User: How can a small helical protein grip a surface where leucines, tryptophans and alanines lie beside charged side chains? It has to cover the greasy parts without stranding a charge away from water. The target is a putative transcriptional regulator from Frankiaceae, and the design is an 88-residue minibinder.

Target: MGASGSGAPAELLALVDLLGRRHALAVFWCLRGGSSSFRALVARVGASESQLSQRARELREAGLVEVDEAGEYRLTSHGRRLLGVLEPLAGWAGEWASLSPRQRTPKGSASQAADEPYS

Starting binder: MSREEFMTRLSQLIIVLALMLANGDDPAYDDLFQILRHELRLRMAGRRPSPAFERYRRRFLRENPRIREIYERMRRLRREARRRAARR

Here is the predicted structure of the unmutated complex.
Amino acid sequence: MGASGSGAPAELLALVDLLGRRHALAVFWCLRGGSSSFRALVARVGASESQLSQRARELREAGLVEVDEAGEYRLTSHGRRLLGVLEPLAGWAGEWASLSPRQRTPKGSASQAADEPYS
Amino acid sequence: MSREEFMTRLSQLIIVLALMLANGDDPAYDDLFQILRHELRLRMAGRRPSPAFERYRRRFLRENPRIREIYERMRRLRREARRRAARR
């Protein structure tokens, strides 16, 4: 199905879903500077051991993380390529989020959208 | 859901992933991601949000005004994409 129409959106959604699970992105990001033991990852991420174990397994199954013979977690070469894509996007998104309300909101709708419409 | 609305929602999830990276010490961006992800799943399934989810979202946005501004801008763009599809 990936060849008919565009398979990239479905595969991109699968990647986004994986990285958006609780703690998944944090585990991935912690490994950007080098390998880490399981215990160190648990401490840095602040997840339960079972949550960390599940996220790490999912990242391994996706080919983004691997475990060496010493039992330390690290990014695969493909994981590092993904990091090279995400870092510039994070910078852009931070800048985008800092734009003034006038720059981000079409005229005529800003205050309605920003107030508490849910009371 | 139209392809345009789907791509809009997917792009917004990607932007929030990037915001989570940029603001790694603020867990509110994780919650924003979960809200948008759940909304996408509901739209794909043709279901409406539960009252409990709506109460949670309302409280979260009230407590996080900077994120509320981002969320409402994103919501407006999703509505515009949906309305364009309906006019066709």

Advisor: That takes a match in both shape and polarity, which we can examine by comparing each mutant with the current lead, initially the starting binder. The structures, and every verdict on whether binding rises, falls or holds, are computed rather than measured.

User: What do Phe6Asp and Arg73Glu do together?

Advisor: The mutant ranks lower. In the starting binder, Phe6 on helix 1 rests against target Leu13, and Arg73 on helix 4 lies against target Trp96. The mutant cannot be placed reliably. Carboxylates probably suit these nonpolar partners poorly, though either mutation could be responsible.

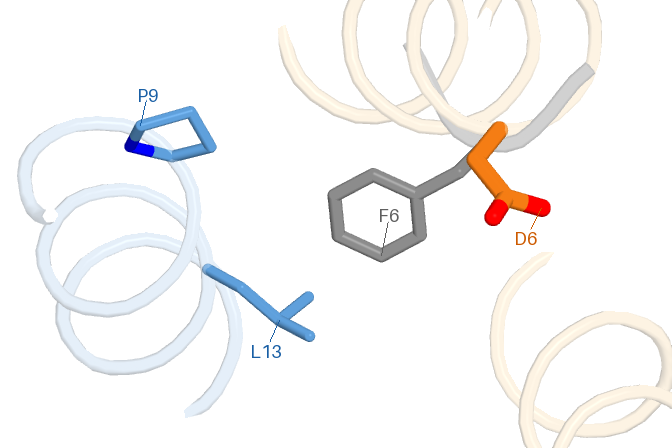
Phe6Asp overlaid on the earlier pose near target Pro9 and Leu13, with the old side chain gray, the new one orange and target residues blue. In every panel, a dashed line is a polar contact in that particular model; the text follows the consensus of the predictions, so the two can differ.

User: And Arg41Tyr, on helix 2?

Advisor: Predicted binding is about unchanged. Arg41 has no lasting partner, whereas the tyrosine leans on target Asp17 and hydrogen-bonds to it. The binder also shifts, bringing its Ile70 against target Ala97. These extra contacts bring no clear advantage, so the starting binder remains the current lead.

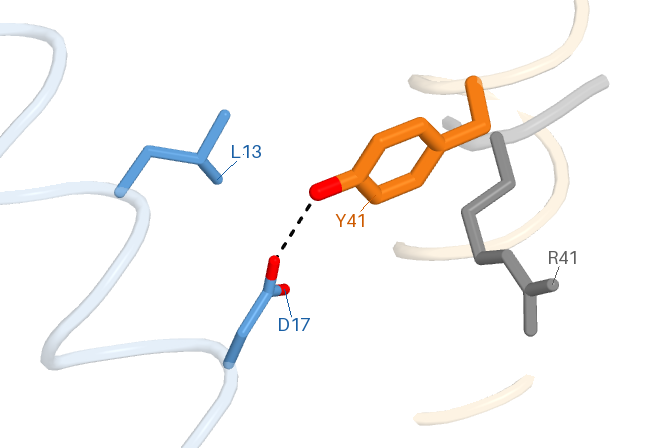
Arg41Tyr beside target Leu13 and Asp17.

User: What if Leu21Tyr accompanies Arg41Tyr?

Advisor: The pair is predicted to strengthen binding greatly, and this mutant becomes the current lead. On helix 1, Tyr21 keeps leucine's contacts with target Leu25, Trp29 and Leu86, gives up Ala90, and reaches Leu83 and Glu87, hydrogen-bonding to the latter. Tyr41 meets target Leu13 and bonds to Asp17. In the shifted pose, binder Ile70 touches target Ala97, and binder Arg73 bonds to the backbone of target Trp96. Since Tyr41 alone is neutral, Tyr21 seems to help in this setting, possibly only in partnership with it.

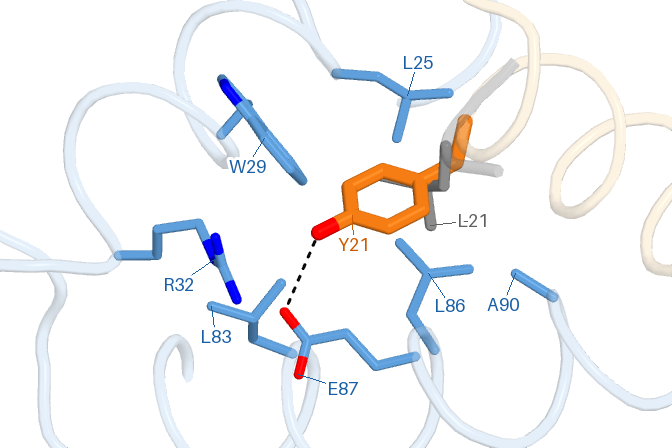
Leu21Tyr among target Leu25, Trp29, Leu83, Leu86 and Glu87.

User: How about Ile14Met with Arg37Tyr?

Advisor: That comes out far behind in the prediction. Ile14 on helix 1 fits against target Leu12 and Val16, while Arg37 on helix 2 forms a salt bridge with target Asp17. No dependable pose emerges for the mutant. Losing the charge pair, or exchanging a branched side chain for a flexible one, could explain it.

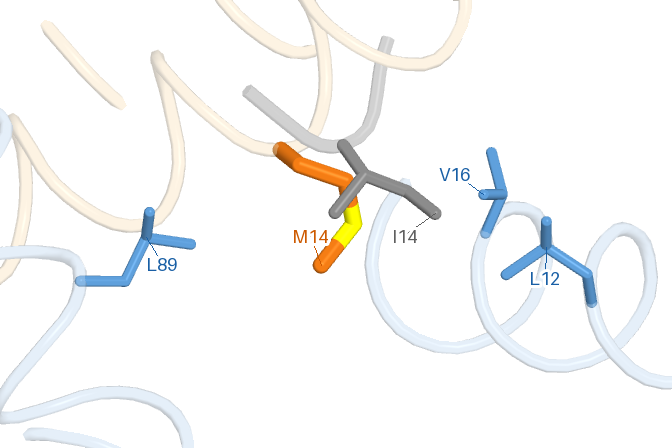
Ile14Met near target Leu12, Val16 and Leu89.

User: What does Tyr41Phe do?

Advisor: It is predicted to weaken binding. The ring still touches target Leu13, but the pose moves, and both the packing and the hydrogen bond with Asp17 disappear. Only a hydroxyl is removed, which suggests that this polar link matters in the current lead.

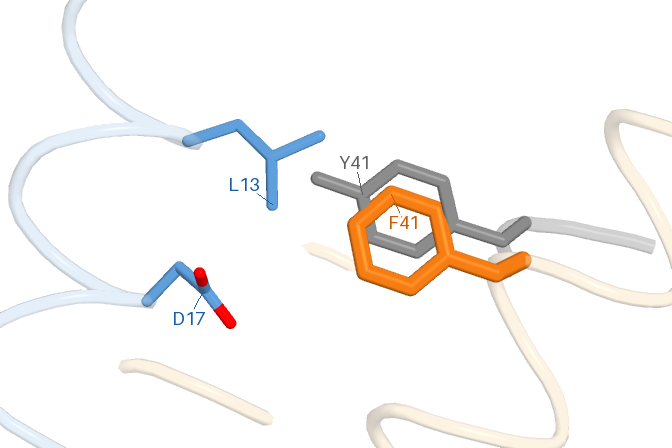
Tyr41Phe beside target Leu13 and Asp17.

User: And Ile15Val with Tyr41Lys?

Advisor: This ranks about level with the current lead and is not carried forward. Ile15 on helix 1 spans target Trp92 and Trp96, while the shorter valine reaches only Trp92. Lys41 replaces tyrosine's contacts with a salt bridge to target Asp17. That may be another workable way to engage the aspartate, although the two mutations could offset each other.

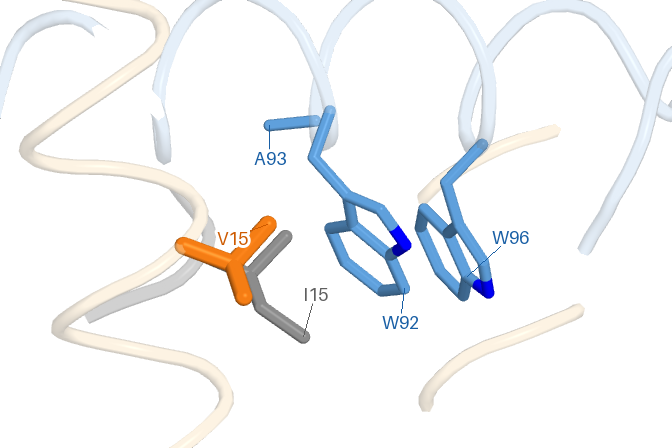
Ile15Val near target Trp92, Ala93 and Trp96.

User: What happens with Ala18Leu and Asp25Glu?

Advisor: They are strongly disfavored by the calculation. Ala18 on helix 1 sits against target Leu89 and Ala90, whereas Asp25, in a binder loop, has no regular partner. The mutant's placement is uncertain. Leucine may be too bulky where the helices approach, but its effect is not isolated.

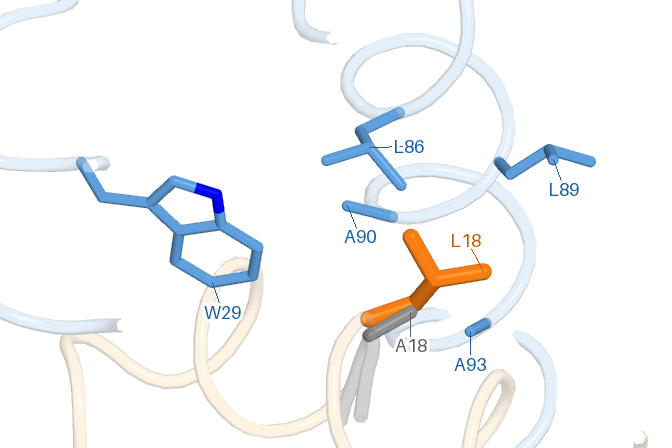
Ala18Leu facing target Leu86, Leu89, Ala90 and Ala93.

User: How does Tyr41Asn fare?

Advisor: It ranks lower. Tyrosine's contacts with target Leu13 and Asp17 vanish, and the binder shifts. Asparagine can donate hydrogen bonds but is probably too short to do so here, so reach seems to matter along with polarity.

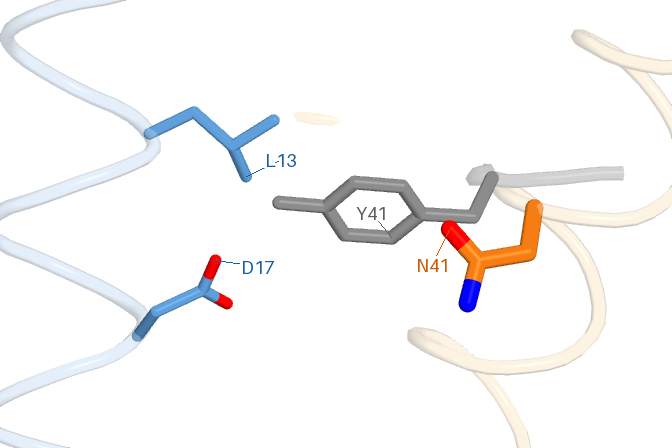
Tyr41Asn beside target Leu13 and Asp17.

User: What about Tyr29Ala, on helix 2?

Advisor: By the model, this mutant is far less likely to bind. Tyr29 has no consistent contact with the target, yet without it no convincing complex forms. The contacts do not explain this; the ring might support the binder's own fold.

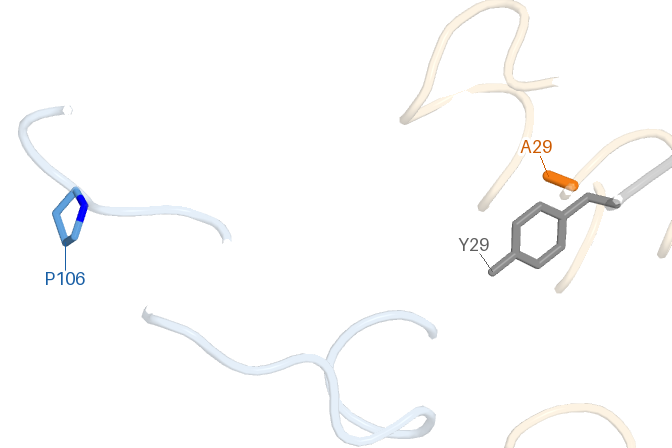
Tyr29Ala shown with target Pro106.

User: And Leu19Phe, on helix 1?

Advisor: It ranks far lower. Both side chains touch target Ala93 and Ala97, but the pose changes. Binder Leu10 gains target Val16, while binder Ile15, Arg37 and Ile70 lose their packing against target Trp96, Asp17 and Ala97, respectively. The larger ring appears to keep its own partners at the expense of the wider fit.

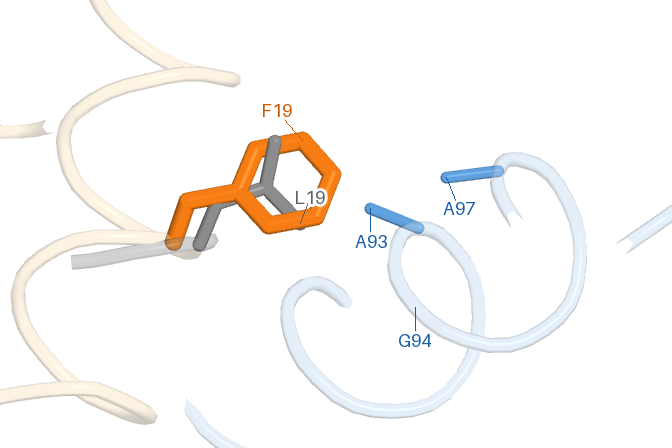
Leu19Phe facing target Ala93, Gly94 and Ala97.

User: What of Leu19Glu with Leu40Met?

Advisor: Binding is predicted to weaken sharply. Leu19 covers target Ala93 and Ala97, and Leu40 on helix 2 meets target Leu13. The mutant has no trustworthy pose. Alanines offer nothing to balance a buried charge, making glutamate a plausible cause, though methionine may contribute.

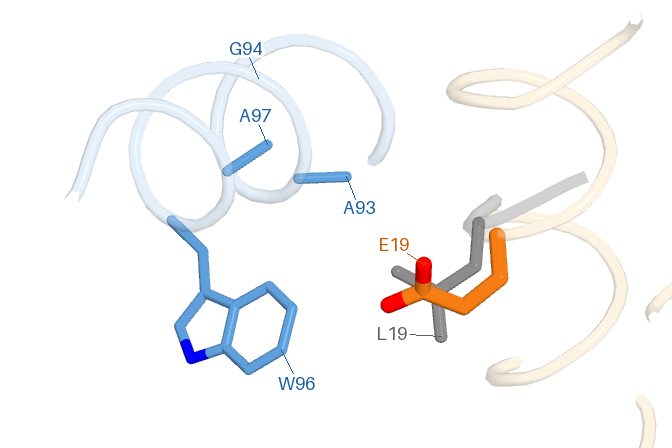
Leu19Glu near target Ala93, Trp96 and Ala97.

User: How do Phe6Leu and Phe33Ser compare?

Advisor: They come out far behind in the prediction. Phe6 covers target Pro9 and Leu13, but leucine only grazes Pro9. Phe33 on helix 2 lies over target Val16 and Gly20, and serine holds neither. Binder Arg37 moves its packing from target Asp17 to Gly20, bonding to that backbone, while binder Tyr21 and Leu40 lose target Leu25 and Leu13, respectively. Removing both rings probably leaves too little nonpolar surface to hold the pose.

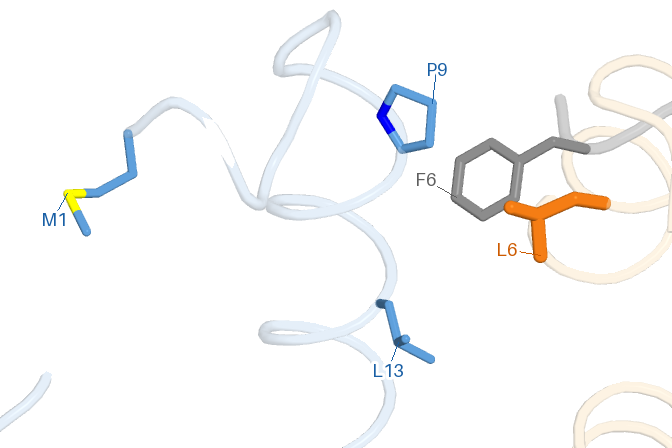
Phe6Leu near target Met1, Pro9 and Leu13.

User: What happens with Ala18Gly and Asp25Trp?

Advisor: The mutant ranks higher and becomes the current lead. Gly18 only brushes target Leu89, Ala90 and Ala93, and Trp25, like the aspartate, finds no stable partner. The binder resettles, however: its Leu10, Ile14 and Tyr21 gain target Val16, Leu89 and Ala90, respectively. Its Phe6 loses target Pro9, its Leu17 loses target Leu25, and its Tyr21 no longer hydrogen-bonds to target Glu87. Removing a methyl may let helix 1 sit more snugly, but neither mutation can take sole credit.

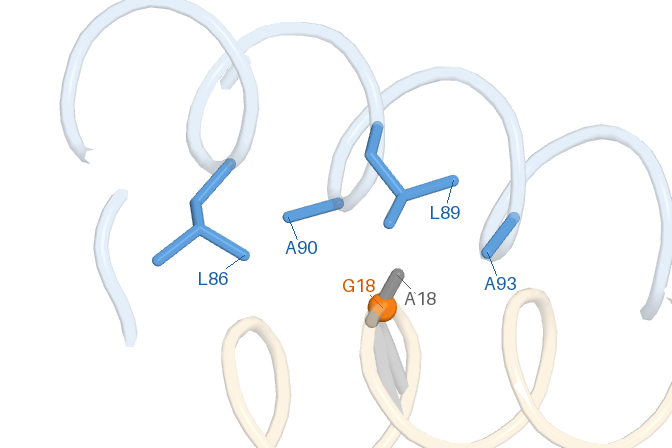
Ala18Gly facing target Leu86, Leu89, Ala90 and Ala93.

User: And Asn23Ala with Leu77Trp?

Advisor: The calculation strongly disfavors them. Asn23 on helix 1 makes no persistent target contact, and Leu77 on helix 4 just skims target Trp96. The mutant cannot be positioned with confidence. Crowding by the new indole is conceivable, but such sparse contacts leave the cause open.

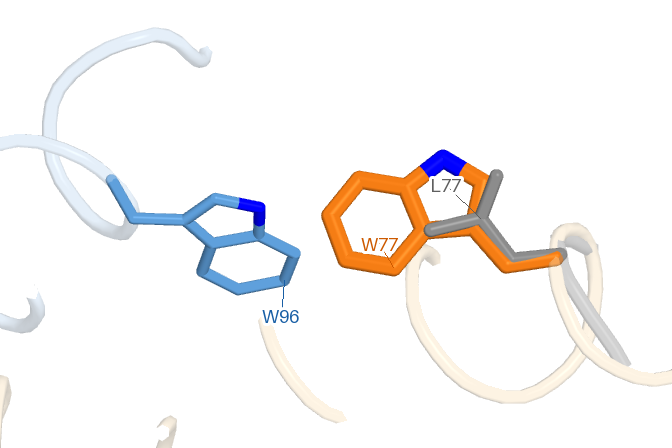
Leu77Trp overlaid on the earlier pose beside target Trp96.

User: What does Arg66Glu do on helix 4?

Advisor: It ranks far lower. Neither side chain holds on to the target, so direct contacts give no explanation. Reversing the charge might disturb the helix or alter longer-range electrostatics.

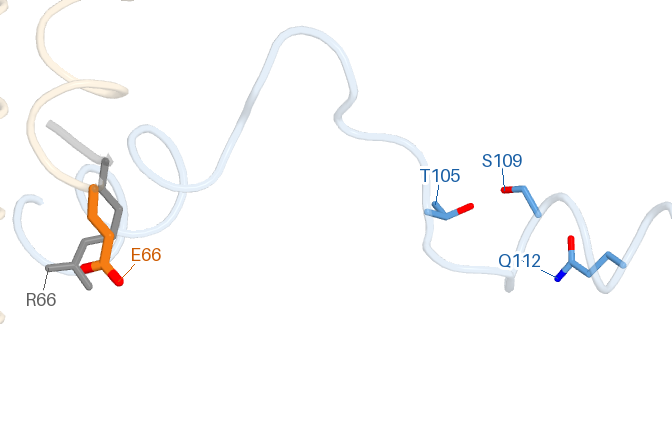
Arg66Glu shown with target Thr105, Ser109 and Gln112.

User: How about Gly18Ile with Glu69Asp?

Advisor: The model makes this mutant much less likely to bind. Gly18 lies lightly against target Leu89, Ala90 and Ala93, and Glu69 on helix 4 forms a salt bridge with target Arg102. No reliable arrangement is found afterward. Isoleucine may crowd the target helix, as suspected for leucine, while the shorter aspartate may fall short of the arginine.

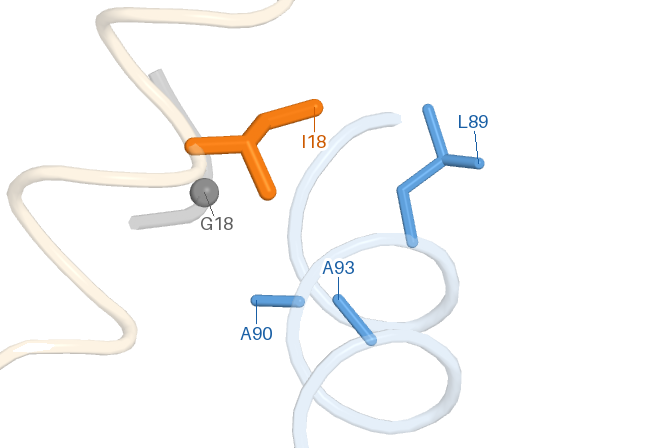
Gly18Ile facing target Leu89, Ala90 and Ala93.

User: And Arg3Asp with Phe33Ser?

Advisor: They are predicted to weaken binding greatly. Arg3 on helix 1 has no fixed partner, Phe33 covers target Val16 and Gly20, and the mutant's pose is unresolved. Both mutants containing Phe33Ser rank far lower, which points toward that ring without isolating it.

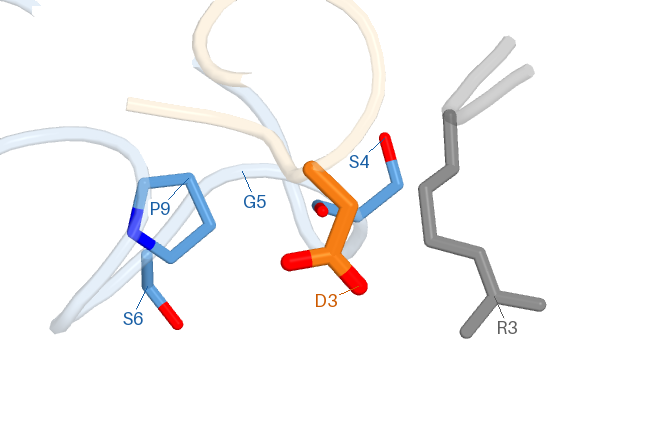
Arg3Asp overlaid on the earlier pose near target Ser4, Gly5, Ser6 and Pro9.

User: What about Met20Glu with Asn23His?

Advisor: This helix 1 pair ranks far lower. Met20 rests on target Leu25, while Asn23 has no steady partner. The model offers no firm placement for the mutant. A carboxylate beside leucine is probably costly, although the histidine could also matter.

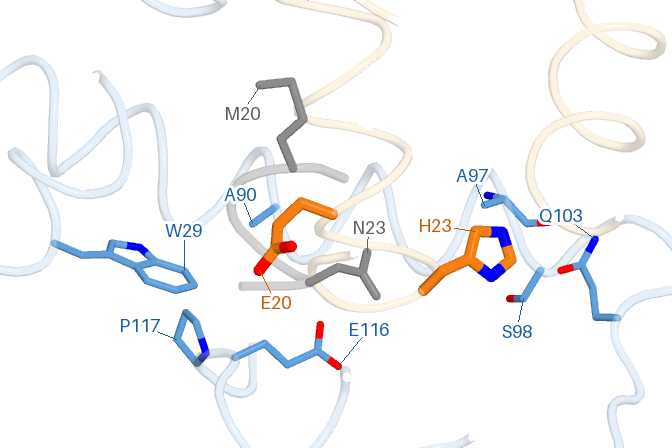
Met20Glu and Asn23His overlaid on the earlier pose, with target residues including Trp29, Ala90 and Ala97.

User: What does Tyr21Leu do?

Advisor: It is favored by the calculation and becomes the current lead. Leucine gives up target Leu83 and Glu87 but keeps Leu25, Trp29, Leu86 and Ala90. As the pose adjusts, binder Leu17 and Trp25 both gain target Leu25. With Gly18 and Trp25 present, tyrosine already lacks its hydrogen bond, so its bulk may no longer pay off. The preferred residue here seems to depend on its neighbors.

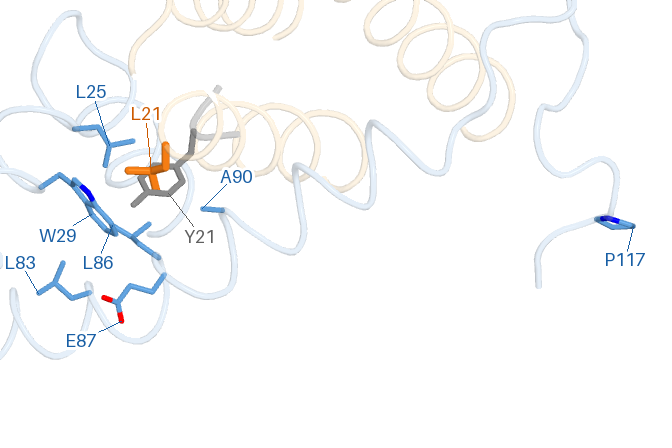
Tyr21Leu among target Leu25, Trp29, Leu86 and Ala90.

User: Which design ranks highest overall?

Advisor: That last mutant, which differs from the start by Ala18Gly, Asp25Trp and Arg41Tyr. It ranks far above the starting binder, and its interface is predicted with confidence.

Its sequence: MSREEFMTRLSQLIIVLGLMLANGWDPAYDDLFQILRHELYLRMAGRRPSPAFERYRRRFLRENPRIREIYERMRRLRREARRRAARR

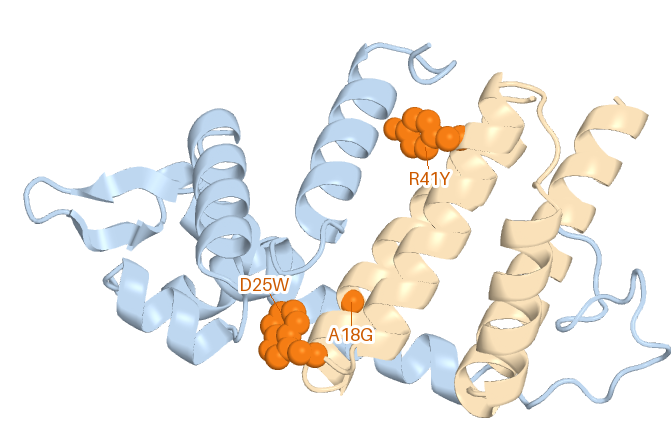
The whole complex, with the target pale blue, the binder pale orange and side chains that differ from the start as orange spheres.

User: So what does this target want from a binder?

Advisor: The predictions favor a long nonpolar face on helix 1. Binder Phe6, Leu10, Ile14 and Leu17 cover the target stretch from Pro9 to Leu19. Binder Met20, Leu21 and the loop's Trp25 gather around target Leu25, with the latter two also reaching Trp29. Binder Ile15 and Leu19 meet target Trp92, Ala93 and Trp96, while helix 4 adds Ile70, Arg73 and Met74 around target Trp96 and Ala97.

Along that face, the higher-ranked designs have a tiny residue at position 18 and leucine rather than phenylalanine at 19. Position 21 takes leucine or tyrosine depending on context, with leucine preferred alongside Gly18 and Trp25.

On helix 2, the predictions favor keeping Phe33 over target Val16 and Gly20, and engaging target Asp17 with Arg37 and a long hydrogen-bond donor at 41, such as tyrosine or perhaps lysine.

They disfavor mutants with acids at binder positions 6, 19 or 20, bulk at 18, or serine at 33, although that evidence comes from paired mutations. They also favor retaining binder Tyr29 and Arg66, so a residue without a steady target contact should not be assumed free to change.